The target is a Myb/SANT-like DNA-binding domain-containing protein from Phytophthora fragariae, and the sequence used here may be just one domain of it.

Target sequence: MDQVMVHDLMSLHYEAHAARFSKAKNNAALKEAWLLLSTELSTNQGMSISSEQCKNKLKWLKRKWAEYNADIRATGGG

The site is mostly helical. One part runs from Met1 to Met10, and another from Gln53 to Gly76, where Trp60, Leu61, Trp65 and Tyr68 lie among lysines and other polar residues. The binder is a nanobody of 121 residues, numbered sequentially along the chain rather than by an antibody scheme.

Starting nanobody: QVQLVETGGGSVQAGDSLTLSCAASERISSFDILGWYRQVPGKEREPVAALITALGLTNYADSVEGRFTISRDNAKNTMYLRMSSLKPEDTAVYYCAALQQDLSGGTYDYWGQGTQVTVSS

Here is the predicted structure of the unmutated complex.
Amino acid sequence: MDQVMVHDLMSLHYEAHAARFSKAKNNAALKEAWLLLSTELSTNQGMSISSEQCKNKLKWLKRKWAEYNADIRATGGG
Amino acid sequence: QVQLVETGGGSVQAGDSLTLSCAASERISSFDILGWYRQVPGKEREPVAALITALGLTNYADSVEGRFTISRDNAKNTMYLRMSSLKPEDTAVYYCAALQQDLSGGTYDYWGQGTQVTVSS
Repeated sequence: MDQVMVHDLMSLHYEAHAARFSKAKNNAALKEAWLLLSTELSTNQGMSISSEQCKNKLKWLKRKWAEYNADIRATGGG
Repeated sequence: QVQLVETGGGSVQAGDSLTLSCAASERISSFDILGWYRQVPGKEREPVAALITALGLTNYADSVEGRFTISRDNAKNTMYLRMSSLKPEDTAVYYCAALQQDLSGGTYDYWGQGTQVTVSS
């Protein structure tokens, strides 16, 4: 996944679709949110990108970020 | 094979500033994370600073926050660590790193050879 794609993934998750993710109250709503995100990302990038690939990339990035802080929200919300 | 080469290490006095450079053999904009780590002999390598390339977001170890700044220059294919208000406790070998996850979920960690920073009281 190139960095233009990663930038779009993060913009979609944290900005364009943010309300959909923050308002998801159950696993089905979360699954739909990821599907909608991956569909739009695939359209934007002109290639098929699954919801699982989107989830895995973002999970990995969050984990690497957290290595510098055991709890980012507890240490000031970085 | 990605090659990273650190330069800019040396001996300085407490309170001084020093900037480390890390030149990459591939475009640094292609990696997910650019980072700096350090290691004192006999201890484990510890994270110092990280940059998420897609958004330019930075994070720091608590011990260096407010004193160190990670940055990059994509045109020069180089990342930097600007270190200010150096303390003897910052004495270590500093390593730059480039991290990536591919579409299949495989992860790749590339490391420089390290550069010594020595801070005298």

All structures and effects described here come from computation, and none from experiment. Each design is made from, and compared with, the best one so far, called the template.

What happens when D32T replaces an aspartate in CDR1 with threonine?

Result: The design is a far poorer predicted binder, with no reliable pose. In the template, Asp32 forms a salt bridge with the target's Lys57, hydrogen-bonds to its Gln3 and rests against its Trp60. Threonine has no charge to pair with lysine, which suggests that the salt bridge helps anchor the loop.

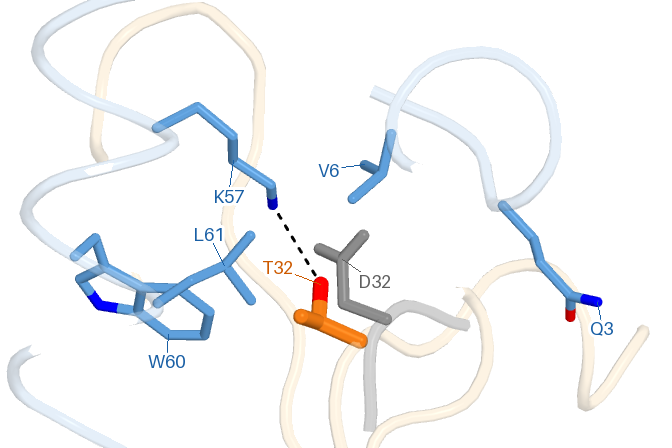
D32T is shown near target Gln3, Lys57 and Trp60, with the old side chain gray, the new one orange and target residues blue. These views use one predicted model apiece and draw its polar contacts as dashes; the description keeps to bonds found in a majority of the models.

How does Q101G, which removes a side chain from CDR3, affect the complex?

Result: It makes a poorer predicted binder. The backbone hydrogen bond to the target's Lys57 survives, but glycine cannot lie against Lys57 and Trp60 as glutamine does. The pose shifts, and the binder's Tyr37 loses its hydrogen bond to target Tyr68. Lost packing and a floppier loop may both contribute.

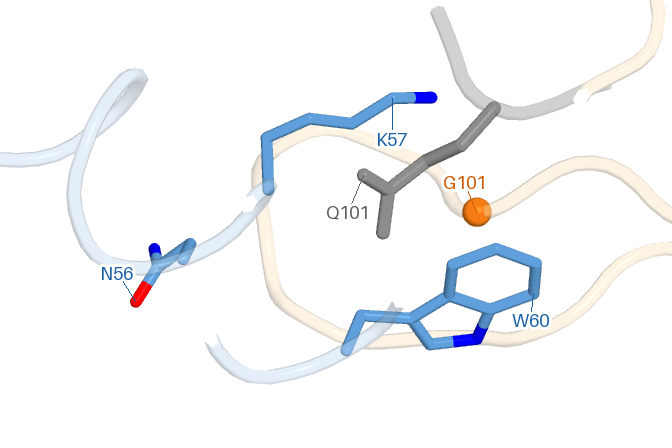
Q101G is shown beside target Asn56, Lys57 and Trp60.

L99D exchanges a hydrophobic CDR3 residue for an acidic one. What follows?

Result: This design is a better predicted binder and becomes the template. Leucine only packs against the target's Trp60 and Lys64. Aspartate keeps that packing and adds a salt bridge to Lys64 and a hydrogen bond to Tyr68, so its carboxylate probably finds partners that leucine cannot use. Around target Gln3, the binder's Ser29 gains a backbone hydrogen bond, while Asp32 and Thr53 lose their hydrogen bonds.

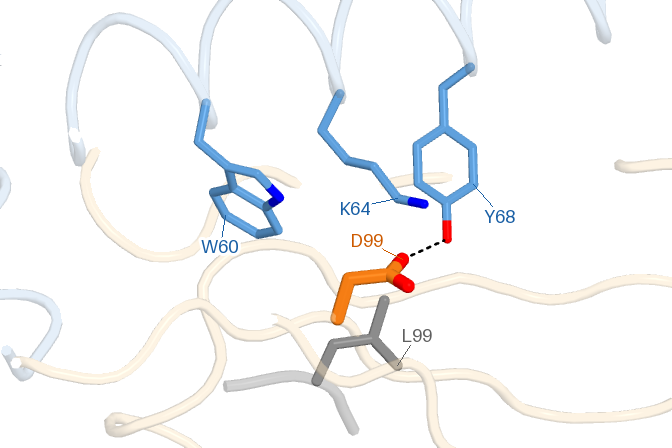
L99D is shown with target Trp60, Lys64 and Tyr68.

What does A54N do in CDR2?

Result: The mutation gives a far poorer predicted binder. Ala54 sits against the target's Gln3, Val6 and His7, whereas asparagine no longer touches His7. The binder's framework Asn74 also loses its hydrogen bond to Gln3. One plausible cost is placing a polar amide against valine without gaining a hydrogen bond to the target.

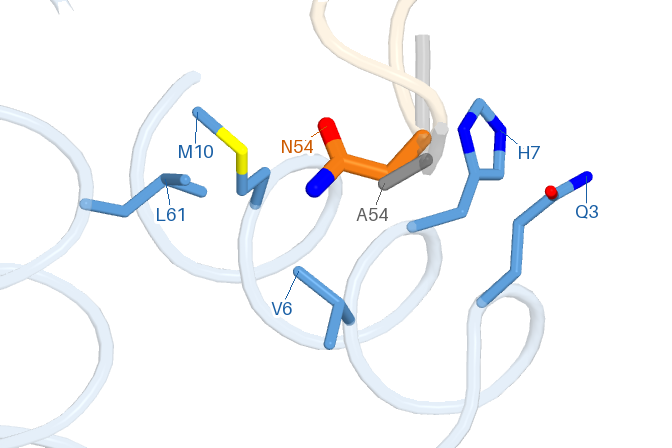
A54N is shown near target Gln3, Val6 and His7.

Does S30T, adding a methyl group in CDR1, change the prediction?

Result: The design is a comparable predicted binder, and the template stays. Serine and threonine both only graze the target's Met1 and Asp2, so the methyl has little to act on. A salt bridge from the binder's Asp109 to target Lys64 disappears at no evident cost.

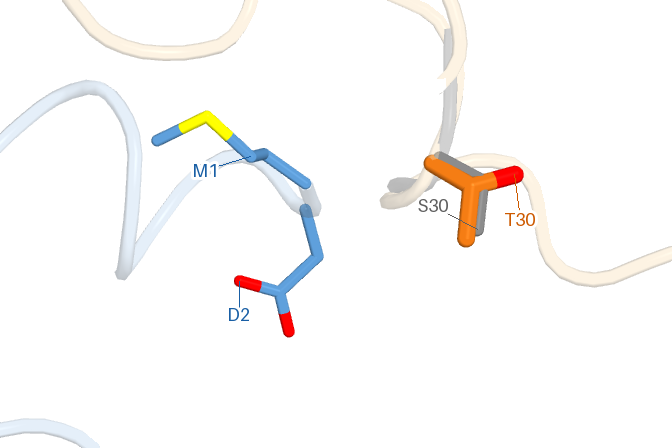
S30T is shown beside target Met1 and Asp2.

How does the nanobody fare with A54Y, an aromatic ring in CDR2?

Result: As a predicted binder it is level with the template, which is retained. Tyrosine keeps alanine's contacts with the target's Val6 and His7, leaves Gln3 and reaches Met10 and Leu61. The binder's Leu55 meanwhile loses Met10, so the gain may be partly an exchange. Since this large ring is tolerated, size alone is unlikely to explain the result with asparagine.

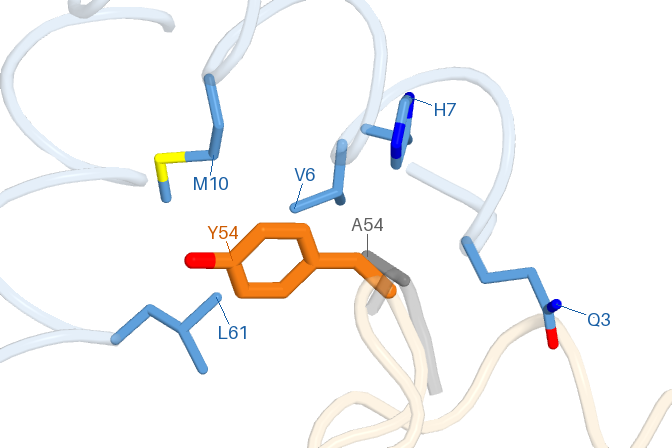
A54Y is shown among target Val6, His7, Met10 and Leu61.

What is the combined effect of A97M and L103H in CDR3?

Result: The pair yields a poorer predicted binder. Methionine packs against the target's Tyr68, which alanine hardly reaches. Histidine keeps the backbone hydrogen bond to target Gln53 but gives up leucine's contact with Met1. The binder's Ile33 also loses touch with target Trp65. Lost hydrophobic contact may outweigh the new packing, but the two mutations cannot be judged separately.

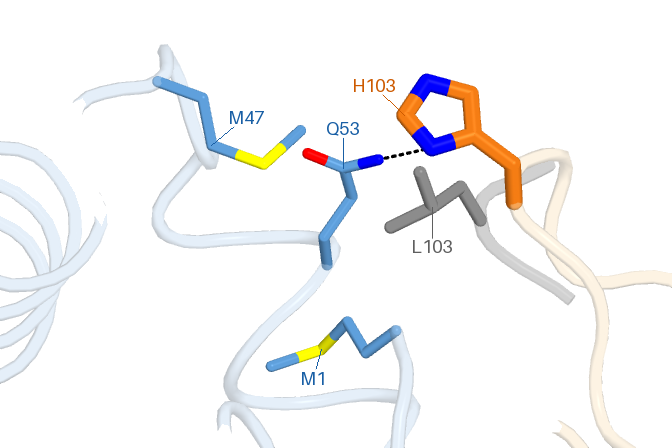
L103H is shown near target Met1, Met47 and Gln53.

L55R puts a positive charge into CDR2. How does the design respond?

Result: It is a much poorer predicted binder, for which no dependable pose emerges. The template's Leu55 lies against the target's Met10, a pairing of two nonpolar side chains. Arginine's strongly hydrated, charged tip is probably ill suited to that spot.

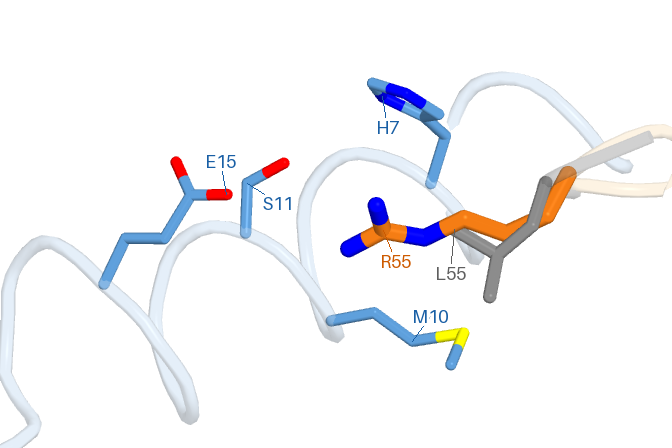
L55R is shown with target His7, Met10, Ser11 and Glu15.

What comes of combining S29T in CDR1 with N59Y in CDR2?

Result: Together they make a poorer predicted binder. Threonine preserves serine's packing and backbone hydrogen bond with the target's Gln3. Asn59 touches target Trp65 and Ile72 and hydrogen-bonds to Asn69; tyrosine instead packs on Trp65, Tyr68 and Asn69, without that bond. The binder's Ile33 and Ala50 both lose contact with Trp65. The ring may disturb its neighbours, though neither mutation is tested alone.

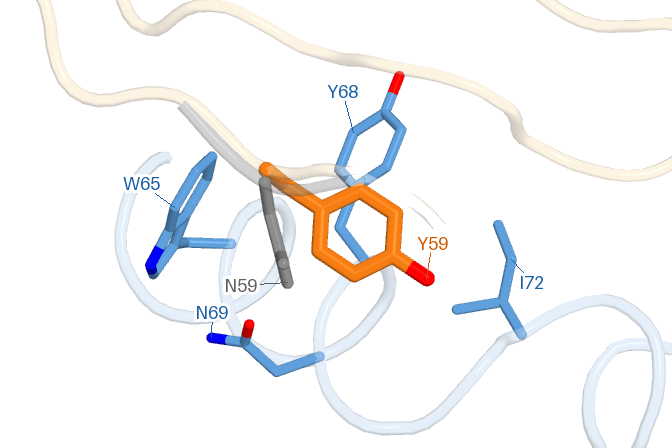
N59Y is shown with target Trp65, Tyr68, Asn69 and Ile72.

How does I33R in CDR1 compare with the template?

Result: The design is a far poorer predicted binder and has no trustworthy placement on the target. Ile33 nestles among the target's Leu61, Lys64, Trp65 and Tyr68. Arginine would bring a charge into this largely hydrophobic cluster, next to a lysine of like charge, which probably accounts for the loss.

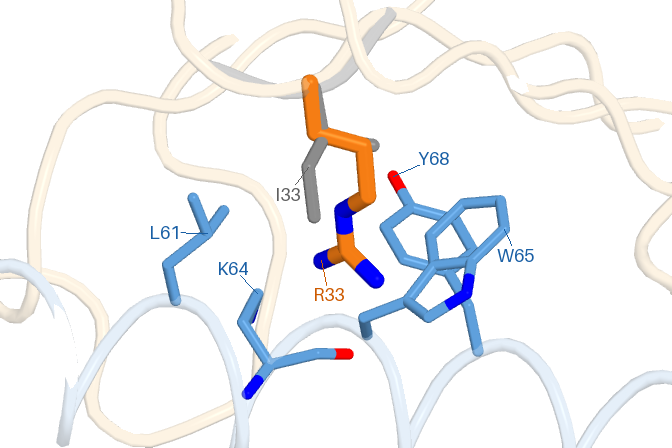
The I33R variant is overlaid on the template's pose, near target Leu61, Lys64, Trp65 and Tyr68.

What happens when S29D in CDR1 accompanies L55F in CDR2?

Result: A poorer predicted binder comes out. Aspartate still touches the target's Gln3 but lacks serine's backbone hydrogen bond to it. Phenylalanine retains leucine's contact with target Met10 and adds His7. The binder's Arg72 replaces Asn74 as a hydrogen-bond partner of Gln3. The missing backbone bond could matter, but so could the bulkier ring.

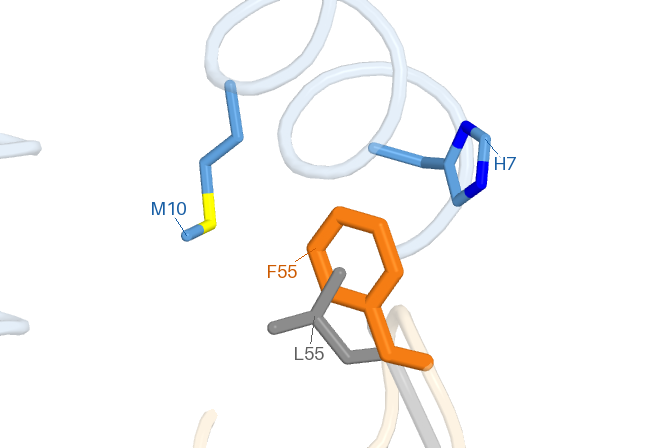
L55F is shown beside target His7 and Met10.

Q101L swaps an amide for a hydrophobic side chain in CDR3. What is the effect?

Result: The two are similar predicted binders, so the template keeps glutamine. Leucine loses the side-chain hydrogen bond to the backbone of target Lys57, but holds the bond made by its own backbone. It still packs on Lys57 and Trp60 and also reaches Asn56. Taken with glycine, this suggests that the position needs a side chain for packing more than it needs an amide.

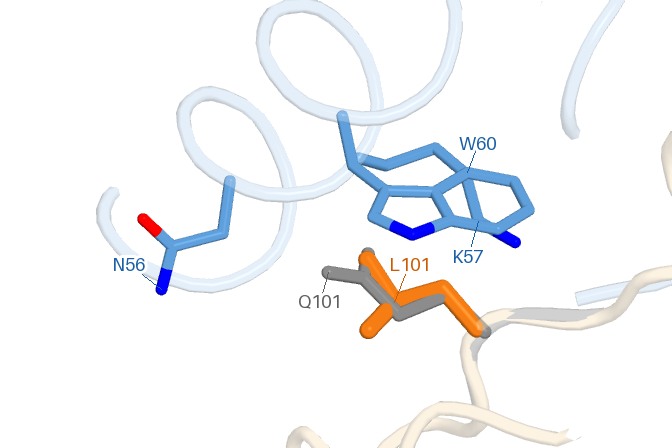
Q101L is shown with target Asn56, Lys57 and Trp60.

What does I52L, which moves a branch point in a CDR2 side chain, do to the prediction?

Result: The mutation produces a better predicted binder, adopted as the template. Isoleucine touches only the target's Trp65, while leucine reaches Leu61 as well. The binder's Asp32 also gains contact with Leu61. Branching farther from the backbone appears to fit this hydrophobic surface more closely, with no change in size.

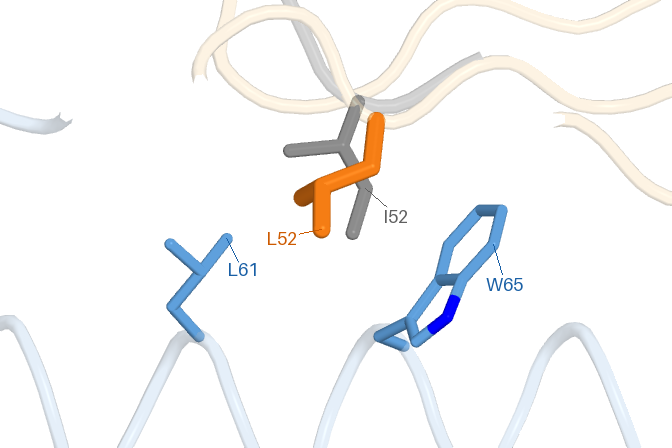
I52L is shown against target Leu61 and Trp65.

How does L52Y fare at that same position?

Result: Tyrosine makes the nanobody a poorer predicted binder. It keeps leucine's contacts with the target's Leu61 and Trp65 and extends to Met10, but the binder's Ile33 loses Leu61. The ring may crowd the cluster, so that touching more of the target does not mean fitting it better.

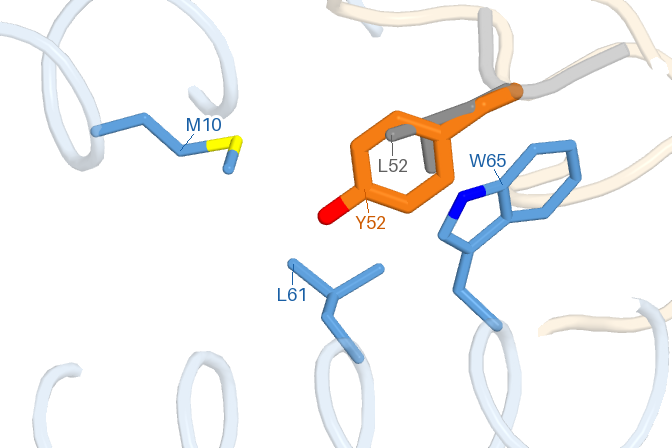
L52Y is shown among target Met10, Leu61 and Trp65.

What does the design make of A50Y at the start of CDR2?

Result: It is neither a better nor a poorer predicted binder, and the template is unchanged. Tyrosine keeps alanine's packing on the target's Trp65 and Tyr68, adds Ile72 and hydrogen-bonds to Asp71. The binder's Tyr37 and Asp99, however, stop packing on target Tyr68 and Lys64, respectively. There seems to be room here, with gains and losses roughly cancelling.

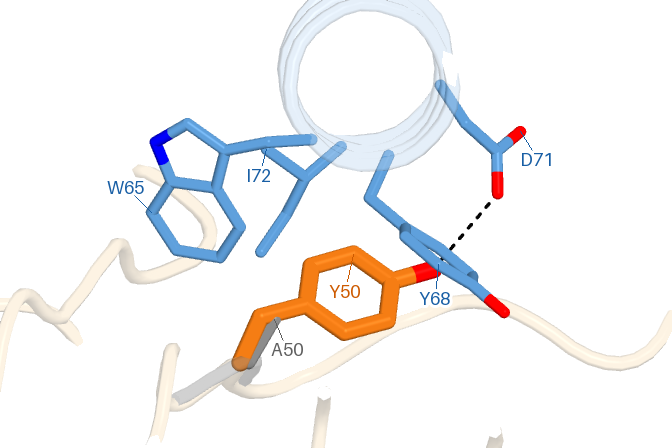
A50Y is shown with target Trp65, Tyr68, Asp71 and Ile72.

What follows from pairing L55F in CDR2 with Q100Y in CDR3?

Result: This combination is a poorer predicted binder. Phenylalanine again adds the target's His7 to the Met10 contact, and tyrosine, like glutamine, only skims target Trp60. The binder's Pro47 loses contact with target Thr75. These contacts do not clearly explain the decline. Both designs containing L55F fall behind, which casts suspicion on it without isolating it.

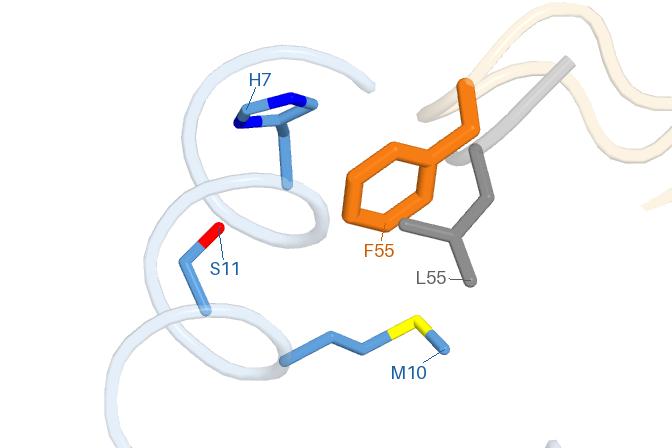
L55F is shown near target His7, Met10 and Ser11.

How does I33F, an aromatic substitution in CDR1, turn out?

Result: The design is about as good a predicted binder as the template and is not carried forward. Phenylalanine keeps isoleucine's contacts with the target's Leu61, Lys64, Trp65 and Tyr68 and adds Trp60, while the binder's Leu52 loses Leu61 and its Ala50 loses Trp65. Set beside arginine, this suggests that nonpolar character matters more here than exact shape.

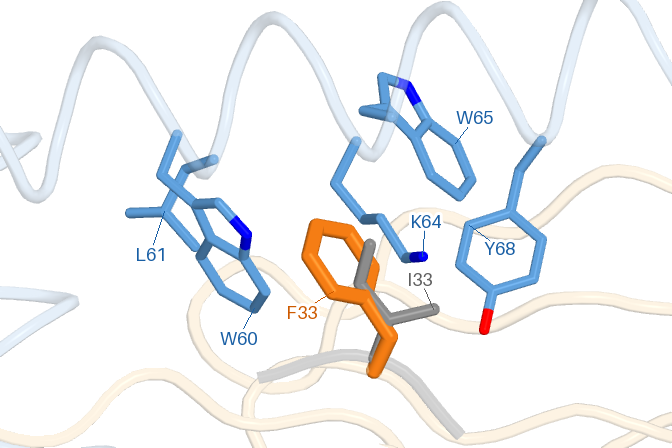
I33F is shown among target Trp60, Leu61, Lys64, Trp65 and Tyr68.

What do A50I in CDR2 and Q100K in CDR3 do together?

Result: They give a better predicted binder, and both enter the template. Isoleucine extends alanine's packing on the target's Trp65 and Tyr68 to Asn69. Lysine, like glutamine, scarcely meets target Trp60, and the binder's Ser29 gains a hydrogen bond to target Asp2. Closer filling at position 50 is one possible reason, but tyrosine there brings no gain and lysine could act indirectly, so the credit belongs to the pair.

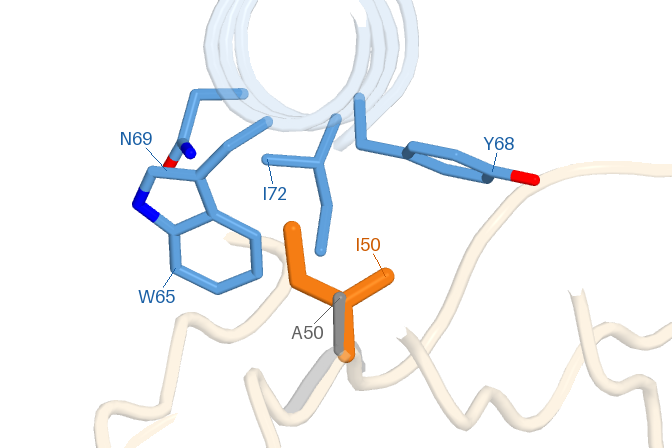
A50I is shown with target Trp65, Tyr68, Asn69 and Ile72.

What happens when L52V shortens a side chain in CDR2?

Result: The outcome is a far poorer predicted binder. Valine still touches the target's Trp65 but no longer reaches Leu61, and the binder's Ile33 loses contact with both. The shorter side chain probably leaves a gap that loosens the cluster. Of the residues tried here, leucine seems to offer enough reach without crowding.

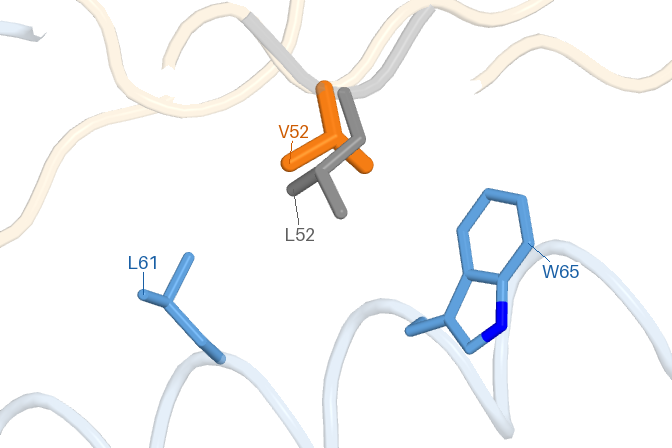
L52V is shown beside target Leu61 and Trp65.

The best design overall carries A50I, I52L, L99D and Q100K. It is a far better predicted binder than the starting nanobody, and its interface is modelled with confidence.

Final nanobody: QVQLVETGGGSVQAGDSLTLSCAASERISSFDILGWYRQVPGKEREPVAILLTALGLTNYADSVEGRFTISRDNAKNTMYLRMSSLKPEDTAVYYCAADKQDLSGGTYDYWGQGTQVTVSS

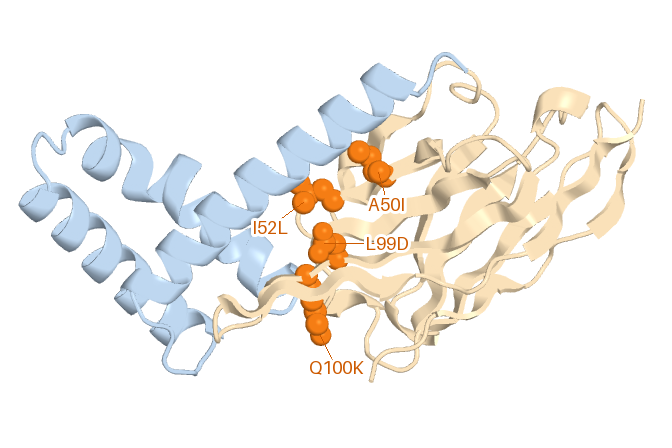
The whole final complex is shown with the target pale blue, the binder pale orange and the side chains that differ from the start as orange spheres.

The predictions favor a binder that covers the target's Leu61, Trp65 and Tyr68 with well-fitted hydrophobic side chains. That means isoleucine or phenylalanine at binder position 33 and leucine at 52. Isoleucine at 50 is favored too, on evidence shared with lysine at 100. Beside this cluster, the predictions favor aspartates at binder positions 32 and 99 to pair with the target's Lys57 and Lys64, and glutamine or leucine at 101 to lie against its Lys57 and Trp60.

Toward the target's N-terminus, the predictions support alanine or tyrosine at binder position 54, near target Val6 and His7, and leucine at 55 against Met10. They weigh against arginine at 33 or 55, asparagine at 54, threonine at 32, glycine at 101, and either valine or tyrosine at 52. Larger aromatic side chains often add contacts, but none improves predicted binding in these designs, where matched shape and well-placed charge appear to count for more.